Nanobody replacements against a bacterial nucleotidyltransferase domain protein

The target is a bacterial polymerase beta nucleotidyltransferase domain-containing protein.

Target sequence: MVCYEGSREGSLMREDIPEGQDEVIEMFLDRISPLRGEIEQIYLFGSRSRGDWRPDSDYDLLIVLKRKDGRIVDGLYDGVMDVLLSTGRLISLKIFTRSEFDRLRSIPTPFMQNLMREGIKIG

Starting nanobody, numbered sequentially along the chain: QLQLVESGGGLVQAGGSLRLSCTASGSAYIMGWFRQGPGKEREFVAVISISKGSIYYVDSVKGRFTISRDNAKNTLYLQMNSLKSEDTAVYYCAAIAADPYGDLYWGKGTRVTVSS

Backbone model:
């Protein structure tokens, strides 16, 4: 049970964000806790990670899974729905397996460069 | 790339009804309606989980609005009854695509104006 440790990889991303800093994120992590064994990493990116968000801004999360199937994806979106209903906030998910994520990290796309520079590991 | 096309907005007197439609170019996990009134933040209105069929509404529209879907036409509907001036907004269709990356897509919106 180490999928939330911030120092597992030599990533360029920030690794030490304090937990409990954002109520929406904490609620999401709680709702998806039954899937913890399937999750290797969760990153916050986009406006919420940069600090230039507005009150109605979406949350952008990237989730790295050990494996991806319909049950796991449905469970993640159950969490998105629970958070939407409880808070009015919409969470947008990018969902990758470890192998997909590692392949994308090797490609210098604008998305990956921004994620590596500005993403915050939160789980 | 998922495209969402809304229609059905217009001007209607309070107490009246409108039906909004949103046709999707592909499959989605979740579809729903959001709205943004003058000077207000965008708010959730109604959403349906495509895989589970679960339907949720914001409290202010419960009993007045009904979300439904026609799978054969890949079209989401919002039946809006007993309209109030507070329902005046641009209504947006939103979807989380049923593809490996689960991207979120928004339509361009359709305007609903409820006159008193």
């Amino acid at each position: 049970m180490v999928c939330y440790e911030g120092s597992r990889e030599g990533s360029l991303m920030r690794e030490d964000i304090p937990e409990g800093q954002d109520e929406v994120i904490e609620m999401f992590l709680d709702r998806i806790s039954p899937l913890r064994g399937e999750i290797e990493q969760i990153y916050l990116f986009g406006s919420r990670s940069r600090g230039d968000w507005r009150p109605d801004s979406d949350y952008d999360l990237l989730i790295v899974l050990k494996r991806k199937d319909g049950r796991i994806v449905d469970g993640l979106y159950d969490g998105v729905m629970d958070v939407l209903l409880s808070t009015g906030r919409l969470i947008s998910l990018k969902i990758f397996t470890r192998s997909e994520f590692d392949r994308l990290r090797s490609i210098p796309t604008p998305f990956m460069q921004n994620l590596m520079r500005e993403g915050i590991k939160i789980g | 790339q998922l495209q969402l096309v809304e229609s059905g907005g217009g001007l209607v007197q309070a107490g009246g009804s409108l039906r909004l439609s949103c046709t999707a170019s592909g499959s989605a996990y979740i579809m729903g309606w959001f709205r943004q009134g003058p000077g207000k933040e965008r708010e959730f209105v109604a959403v349906i989980s495509i895989s589970k069929g679960s339907i949720y509404y914001v409290d202010s529209v419960k009993g007045r609005f009904t979300i439904s879907r026609d799978n054969a036409k890949n079209t989401l509907y919002l039946q809006m009854n007993s309209l109030k001036s507070e329902d005046t907004a641009v209504y947006y269709c939103a979807a989380i695509a049923a593809d490996p990356y689960g991207d979120l897509y928004w339509g361009k919106g359709t305007r609903v104006t409820v006159s008193s």

All structures here are computed, so every effect on binding is a prediction rather than a measurement.

Mutant 1. The binder takes threonine in place of Tyr56, leucine in place of Ile96 and phenylalanine in place of Leu104. Predicted affinity is lower than for the starting design, which remains the incumbent. Originally, Tyr56 rests against target Met81 and Leu85, Ile96 against target Tyr77, and Leu104 against target Leu90. The mutant cannot be placed reliably on the target, and no single replacement can be blamed.

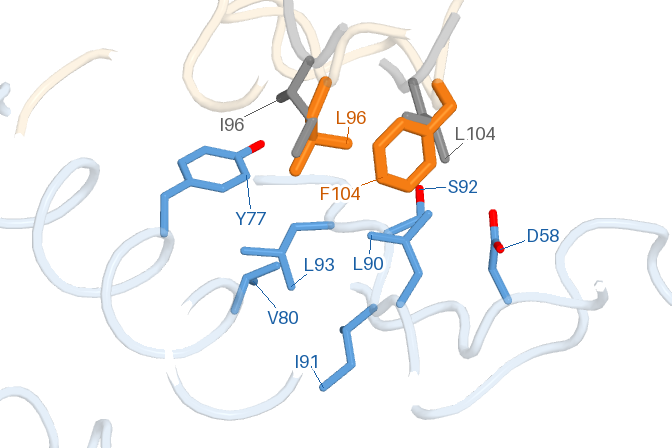
Leucine in place of binder Ile96 and phenylalanine in place of Leu104, near target Tyr77 and Leu90, with old side chains gray, new ones orange and target residues blue. Only one of the repeated predictions is pictured each time, with dashes for its possible hydrogen bonds; the text counts only contacts that most of the models share.

Mutant 2. With methionine in place of binder Tyr56, predicted affinity is about the same, and the incumbent stays. Methionine covers target Met81 and Leu85 as tyrosine does, suggesting that this nonpolar helix surface does not require a ring. A new hydrogen bond from binder Ser51 to target Asp74 brings no evident benefit.

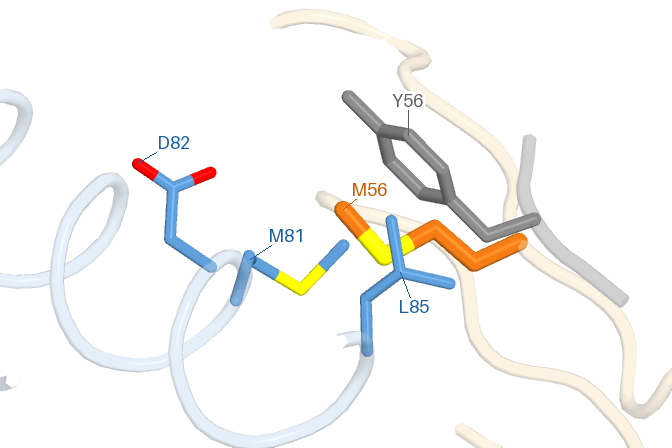
Methionine in place of binder Tyr56, beside target Met81 and Leu85.

Mutant 3. This binder carries leucine in place of Tyr29, glutamine in place of Asp103 and tyrosine in place of Leu104. Predicted affinity hardly moves, and none is kept. Leu29 retains target Tyr77 but loses Val73, while Gln103 gives up the salt bridge to target Lys94. The binder shifts, and its Tyr104 reaches target Leu90, Ile91 and Ser92, hydrogen bonding to the Ile91 backbone. Gains and losses may cancel.

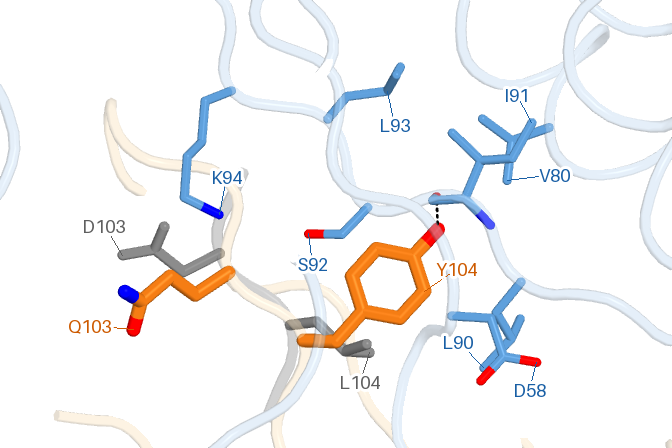
Glutamine in place of binder Asp103 and tyrosine in place of Leu104, along target Leu90 to Lys94.

Mutant 4. Serine in place of binder Asp103 leaves predicted affinity level with the incumbent, which stands. The short, neutral side chain only grazes target Lys94, so the lost salt bridge appears to contribute little.

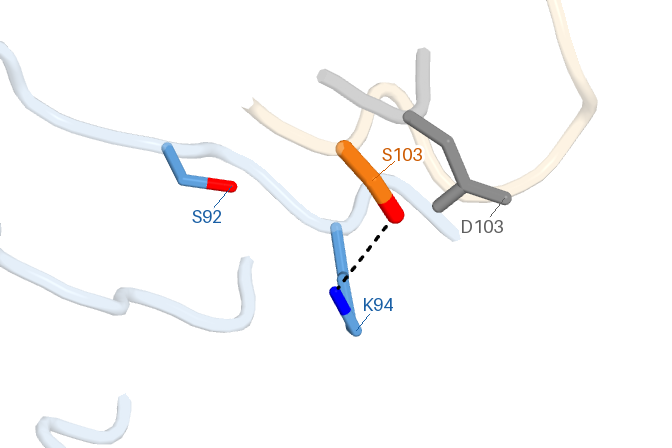
Serine in place of binder Asp103, near target Ser92 and Lys94.

Mutant 5. Aspartate in place of binder Gly53 makes no appreciable difference to predicted affinity and is set aside. Neither residue touches the target consistently, so the added charge has no obvious partner.

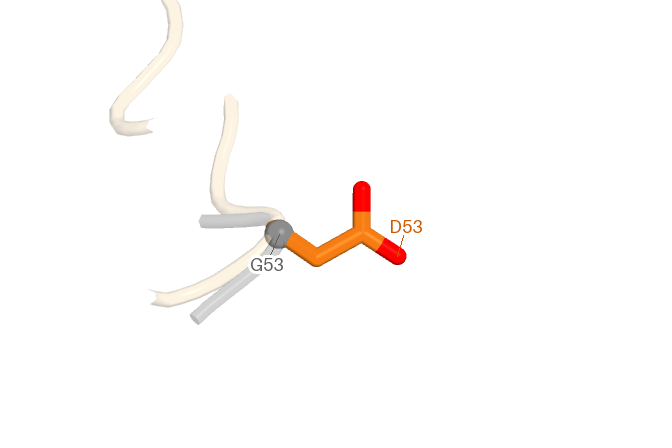
Aspartate in place of binder Gly53, with no target residue close enough to draw.

Mutant 6. With alanine in place of binder Leu104, predicted affinity is similar, and leucine stays. Alanine still meets target Leu90, and its backbone hydrogen bonds to target Ser92. Elsewhere, binder Arg42 gains contact with target Asp56, while binder Ile30 loses target Tyr77. Bulk at position 104 seems dispensable.

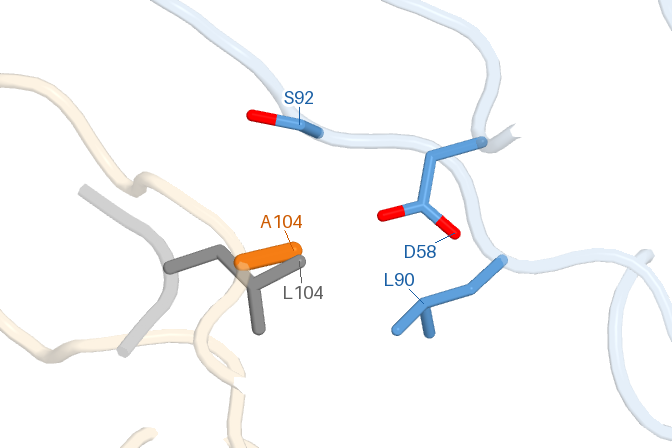
Alanine in place of binder Leu104, near target Asp58, Leu90 and Ser92.

Mutant 7. The binder takes arginine in place of Ser49. Predicted affinity is higher, and this becomes the incumbent. Serine has no stable contact, whereas arginine forms salt bridges with target Asp74 and Asp78 and lies against target Tyr77 and Met81. The two acids sit one helical turn apart, and arginine probably suits them because it is long enough to bring a positive charge to both while covering their neighbors.

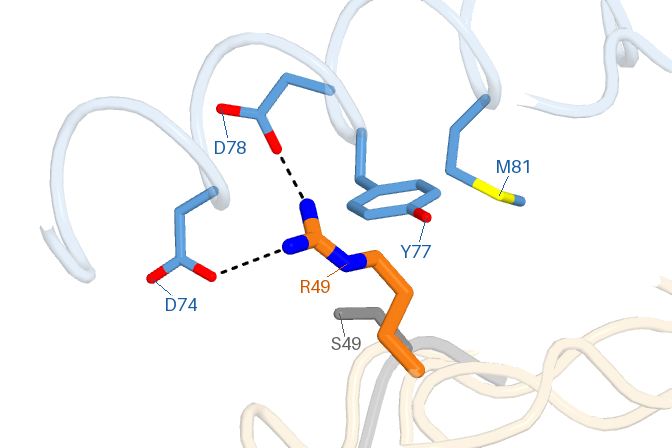
Arginine in place of binder Ser49, with target Asp74, Tyr77, Asp78 and Met81.

Mutant 8. Methionine in place of binder Val47 gives about the same predicted affinity as the Arg49 incumbent, so valine remains. Valine touches target Met81 and Leu84, and methionine keeps only Met81. Gains elsewhere, including binder Phe34 against target Leu90, may compensate.

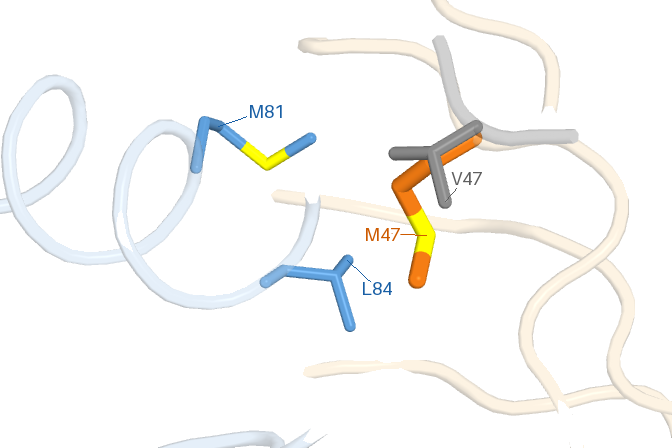
Methionine in place of binder Val47, beside target Met81 and Leu84.

Mutant 9. With asparagine in place of binder Tyr101, predicted affinity is essentially unchanged, and the incumbent holds. Tyrosine leans on target Phe96, whereas asparagine merely skims the target strand from Leu93 to Phe96. The aromatic contact therefore looks nonessential.

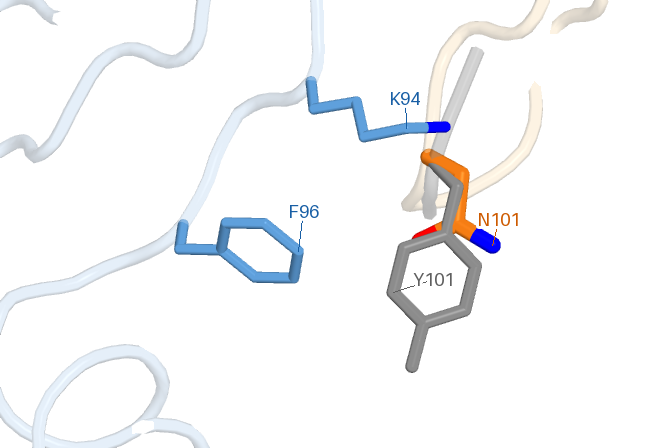
Asparagine in place of binder Tyr101, near target Lys94 and Phe96.

Mutant 10. Phenylalanine in place of binder Tyr56 yields comparable predicted affinity and is not adopted. Both rings cover target Met81 and Leu85. Together with the methionine result, this suggests that nonpolar surface matters more here than the hydroxyl.

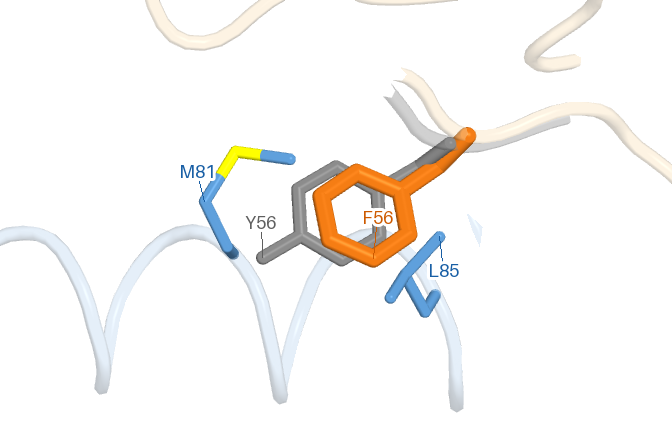
Phenylalanine in place of binder Tyr56, beside target Met81 and Leu85.

Mutant 11. The binder takes alanine in place of Ser54. Predicted affinity holds steady, and serine stays. Neither residue has a lasting target contact, which fits a position outside the interface.

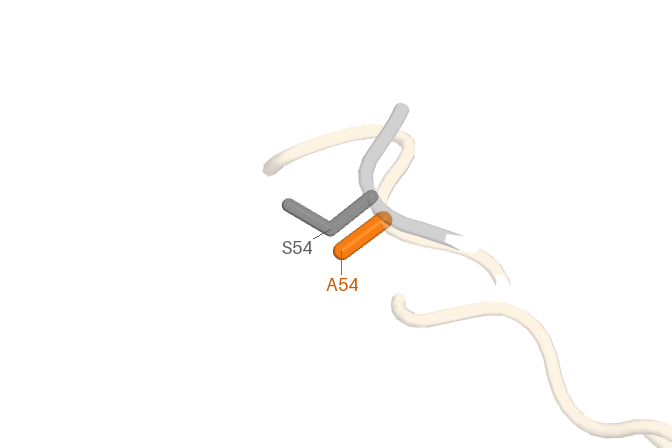
Alanine in place of binder Ser54, with no target residue within drawing range.

Mutant 12. This binder combines serine in place of Ala28, aspartate in place of Gly53 and alanine in place of Ser54. There is little change in predicted affinity, and none is carried forward. These positions make no consistent target contact before or after, which probably explains their tolerance.

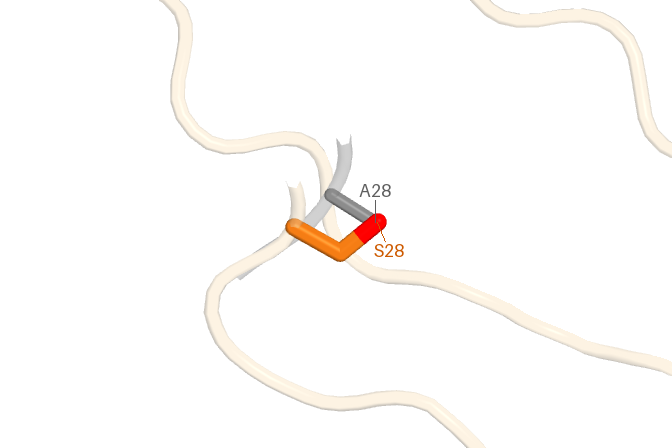
Serine in place of binder Ala28, with no target residue near enough to show.

Mutant 13. With threonine in place of binder Gly102, predicted affinity roughly matches that of the incumbent, which stays. Glycine brushes target Tyr77, Ser92 and Leu93, while threonine hydrogen bonds to the Leu93 backbone. The bond may only repay the cost of displacing water.

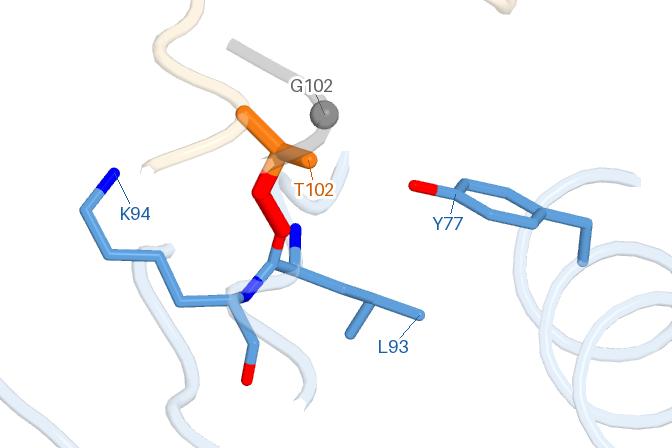
Threonine in place of binder Gly102, near target Tyr77, Leu93 and Lys94.

Mutant 14. The binder takes glutamate in place of Asp99, arginine in place of Pro100 and asparagine in place of Gly102. Predicted affinity is higher, and all three join Arg49 in the incumbent. Position 99 has no stable contact either way. Where proline and glycine make only glancing contacts, the Arg100 backbone and Asn102 now hydrogen bond to target Lys68. Binder Tyr29 also gains a hydrogen bond to target Asp74, and binder Phe34 meets target Leu90. Removing proline and glycine may reshape the loop, but the gain cannot be assigned to one replacement.

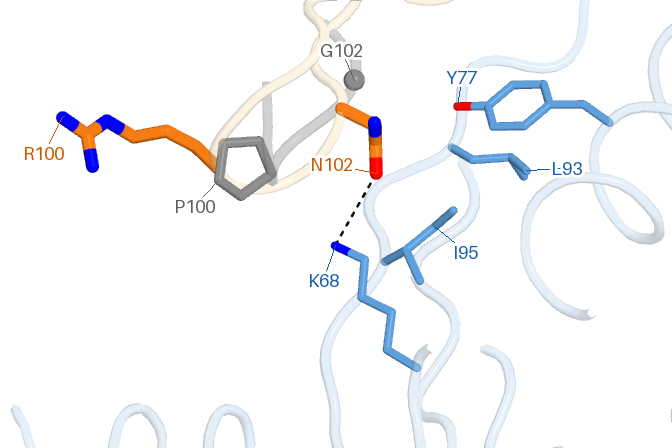
Arginine in place of binder Pro100 and asparagine in place of Gly102, near target Lys68, Tyr77, Leu93 and Ile95.

Mutant 15. Tyrosine in place of binder Ile96 gives much higher predicted affinity and enters the incumbent. Isoleucine contacts target Tyr77. Tyrosine keeps that contact, extends to target Val80 and Ile91, and hydrogen bonds to the Ile91 backbone. Its ring plausibly fills space between helix and strand, with the hydroxyl as an anchor. Binder Ile30 also gains target Met81, although the hydrogen bonds from binder Tyr29 to target Asp74 and from binder Arg100 to target Lys68 disappear.

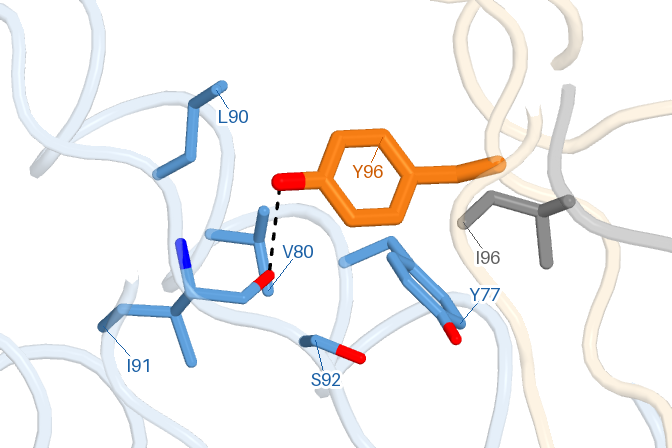
Tyrosine in place of binder Ile96, among target Tyr77, Val80, Leu90 and Ile91.

Mutant 16. With tyrosine in place of binder Arg49, predicted affinity is much lower, and the incumbent stands. Tyrosine still touches target Met81 and hydrogen bonds to target Asp78. It loses both salt bridges, the hydrogen bond to the target Asp74 backbone and the contact with target Tyr77. Since both serine and tyrosine fare worse than arginine, positive charge with reach seems more important than size alone.

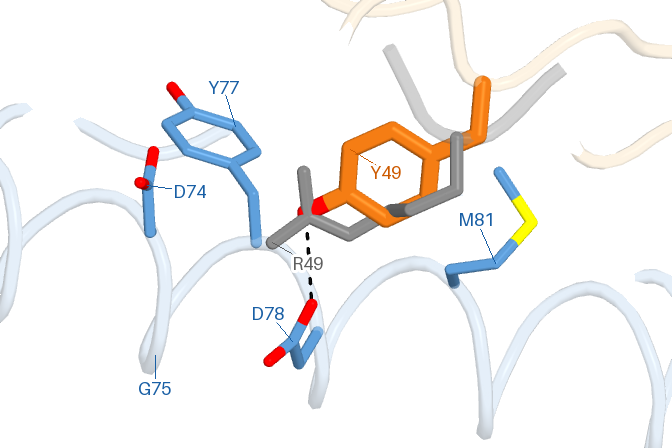
Tyrosine in place of binder Arg49, with target Asp74, Tyr77, Asp78 and Met81.

The best design overall is mutant 15, with much higher predicted affinity than the start and a confidently modeled interface. It carries Arg49, Tyr96, Glu99, Arg100 and Asn102.

Final sequence: QLQLVESGGGLVQAGGSLRLSCTASGSAYIMGWFRQGPGKEREFVAVIRISKGSIYYVDSVKGRFTISRDNAKNTLYLQMNSLKSEDTAVYYCAAYAAERYNDLYWGKGTRVTVSS

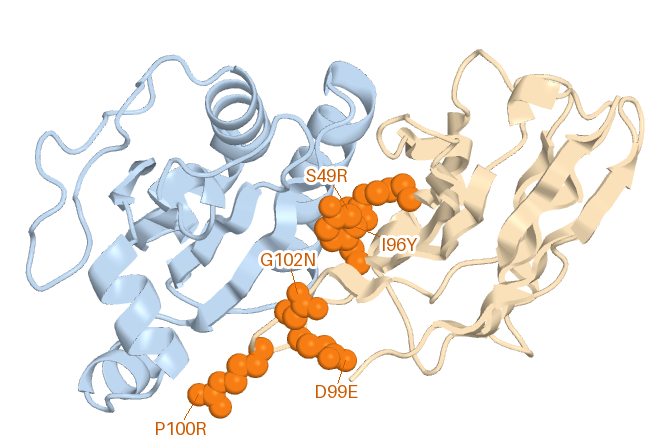
The final complex, with the target pale blue, the binder pale orange and side chains that differ from the start as orange spheres.

The predictions favor a binder that covers the target helix from Val73 to Leu85 and reaches the neighboring strand. Two binder positions stand out. At 49, they favor a long, positive side chain paired with target Asp74 and Asp78. At 96, they favor tyrosine, which spans target Tyr77, Val80 and Ile91 and hydrogen bonds to the strand backbone. Binder Glu99, Arg100 and Asn102 are supported only as a set.

Around these, binder Tyr29, Ile30, Phe34, Phe44, Val47 and Tyr56 supply nonpolar cover, with methionine or phenylalanine also acceptable at 56. Binder Glu41, Arg42 and Lys52 form salt bridges with target Arg89, Asp58 and Asp78, respectively, though their contributions are untested. Single replacements at binder 47, 53, 54 and 101 through 104 change little in the designs where they are tried. Binder Asp103, however, engages target Tyr77, Ser92 and Leu93 in the final model, so its earlier tolerance may not persist.

The predictions argue against a neutral residue such as serine or tyrosine at binder 49, against combining Thr56, Leu96 and Phe104, and against assuming that any added hydrogen bond will help.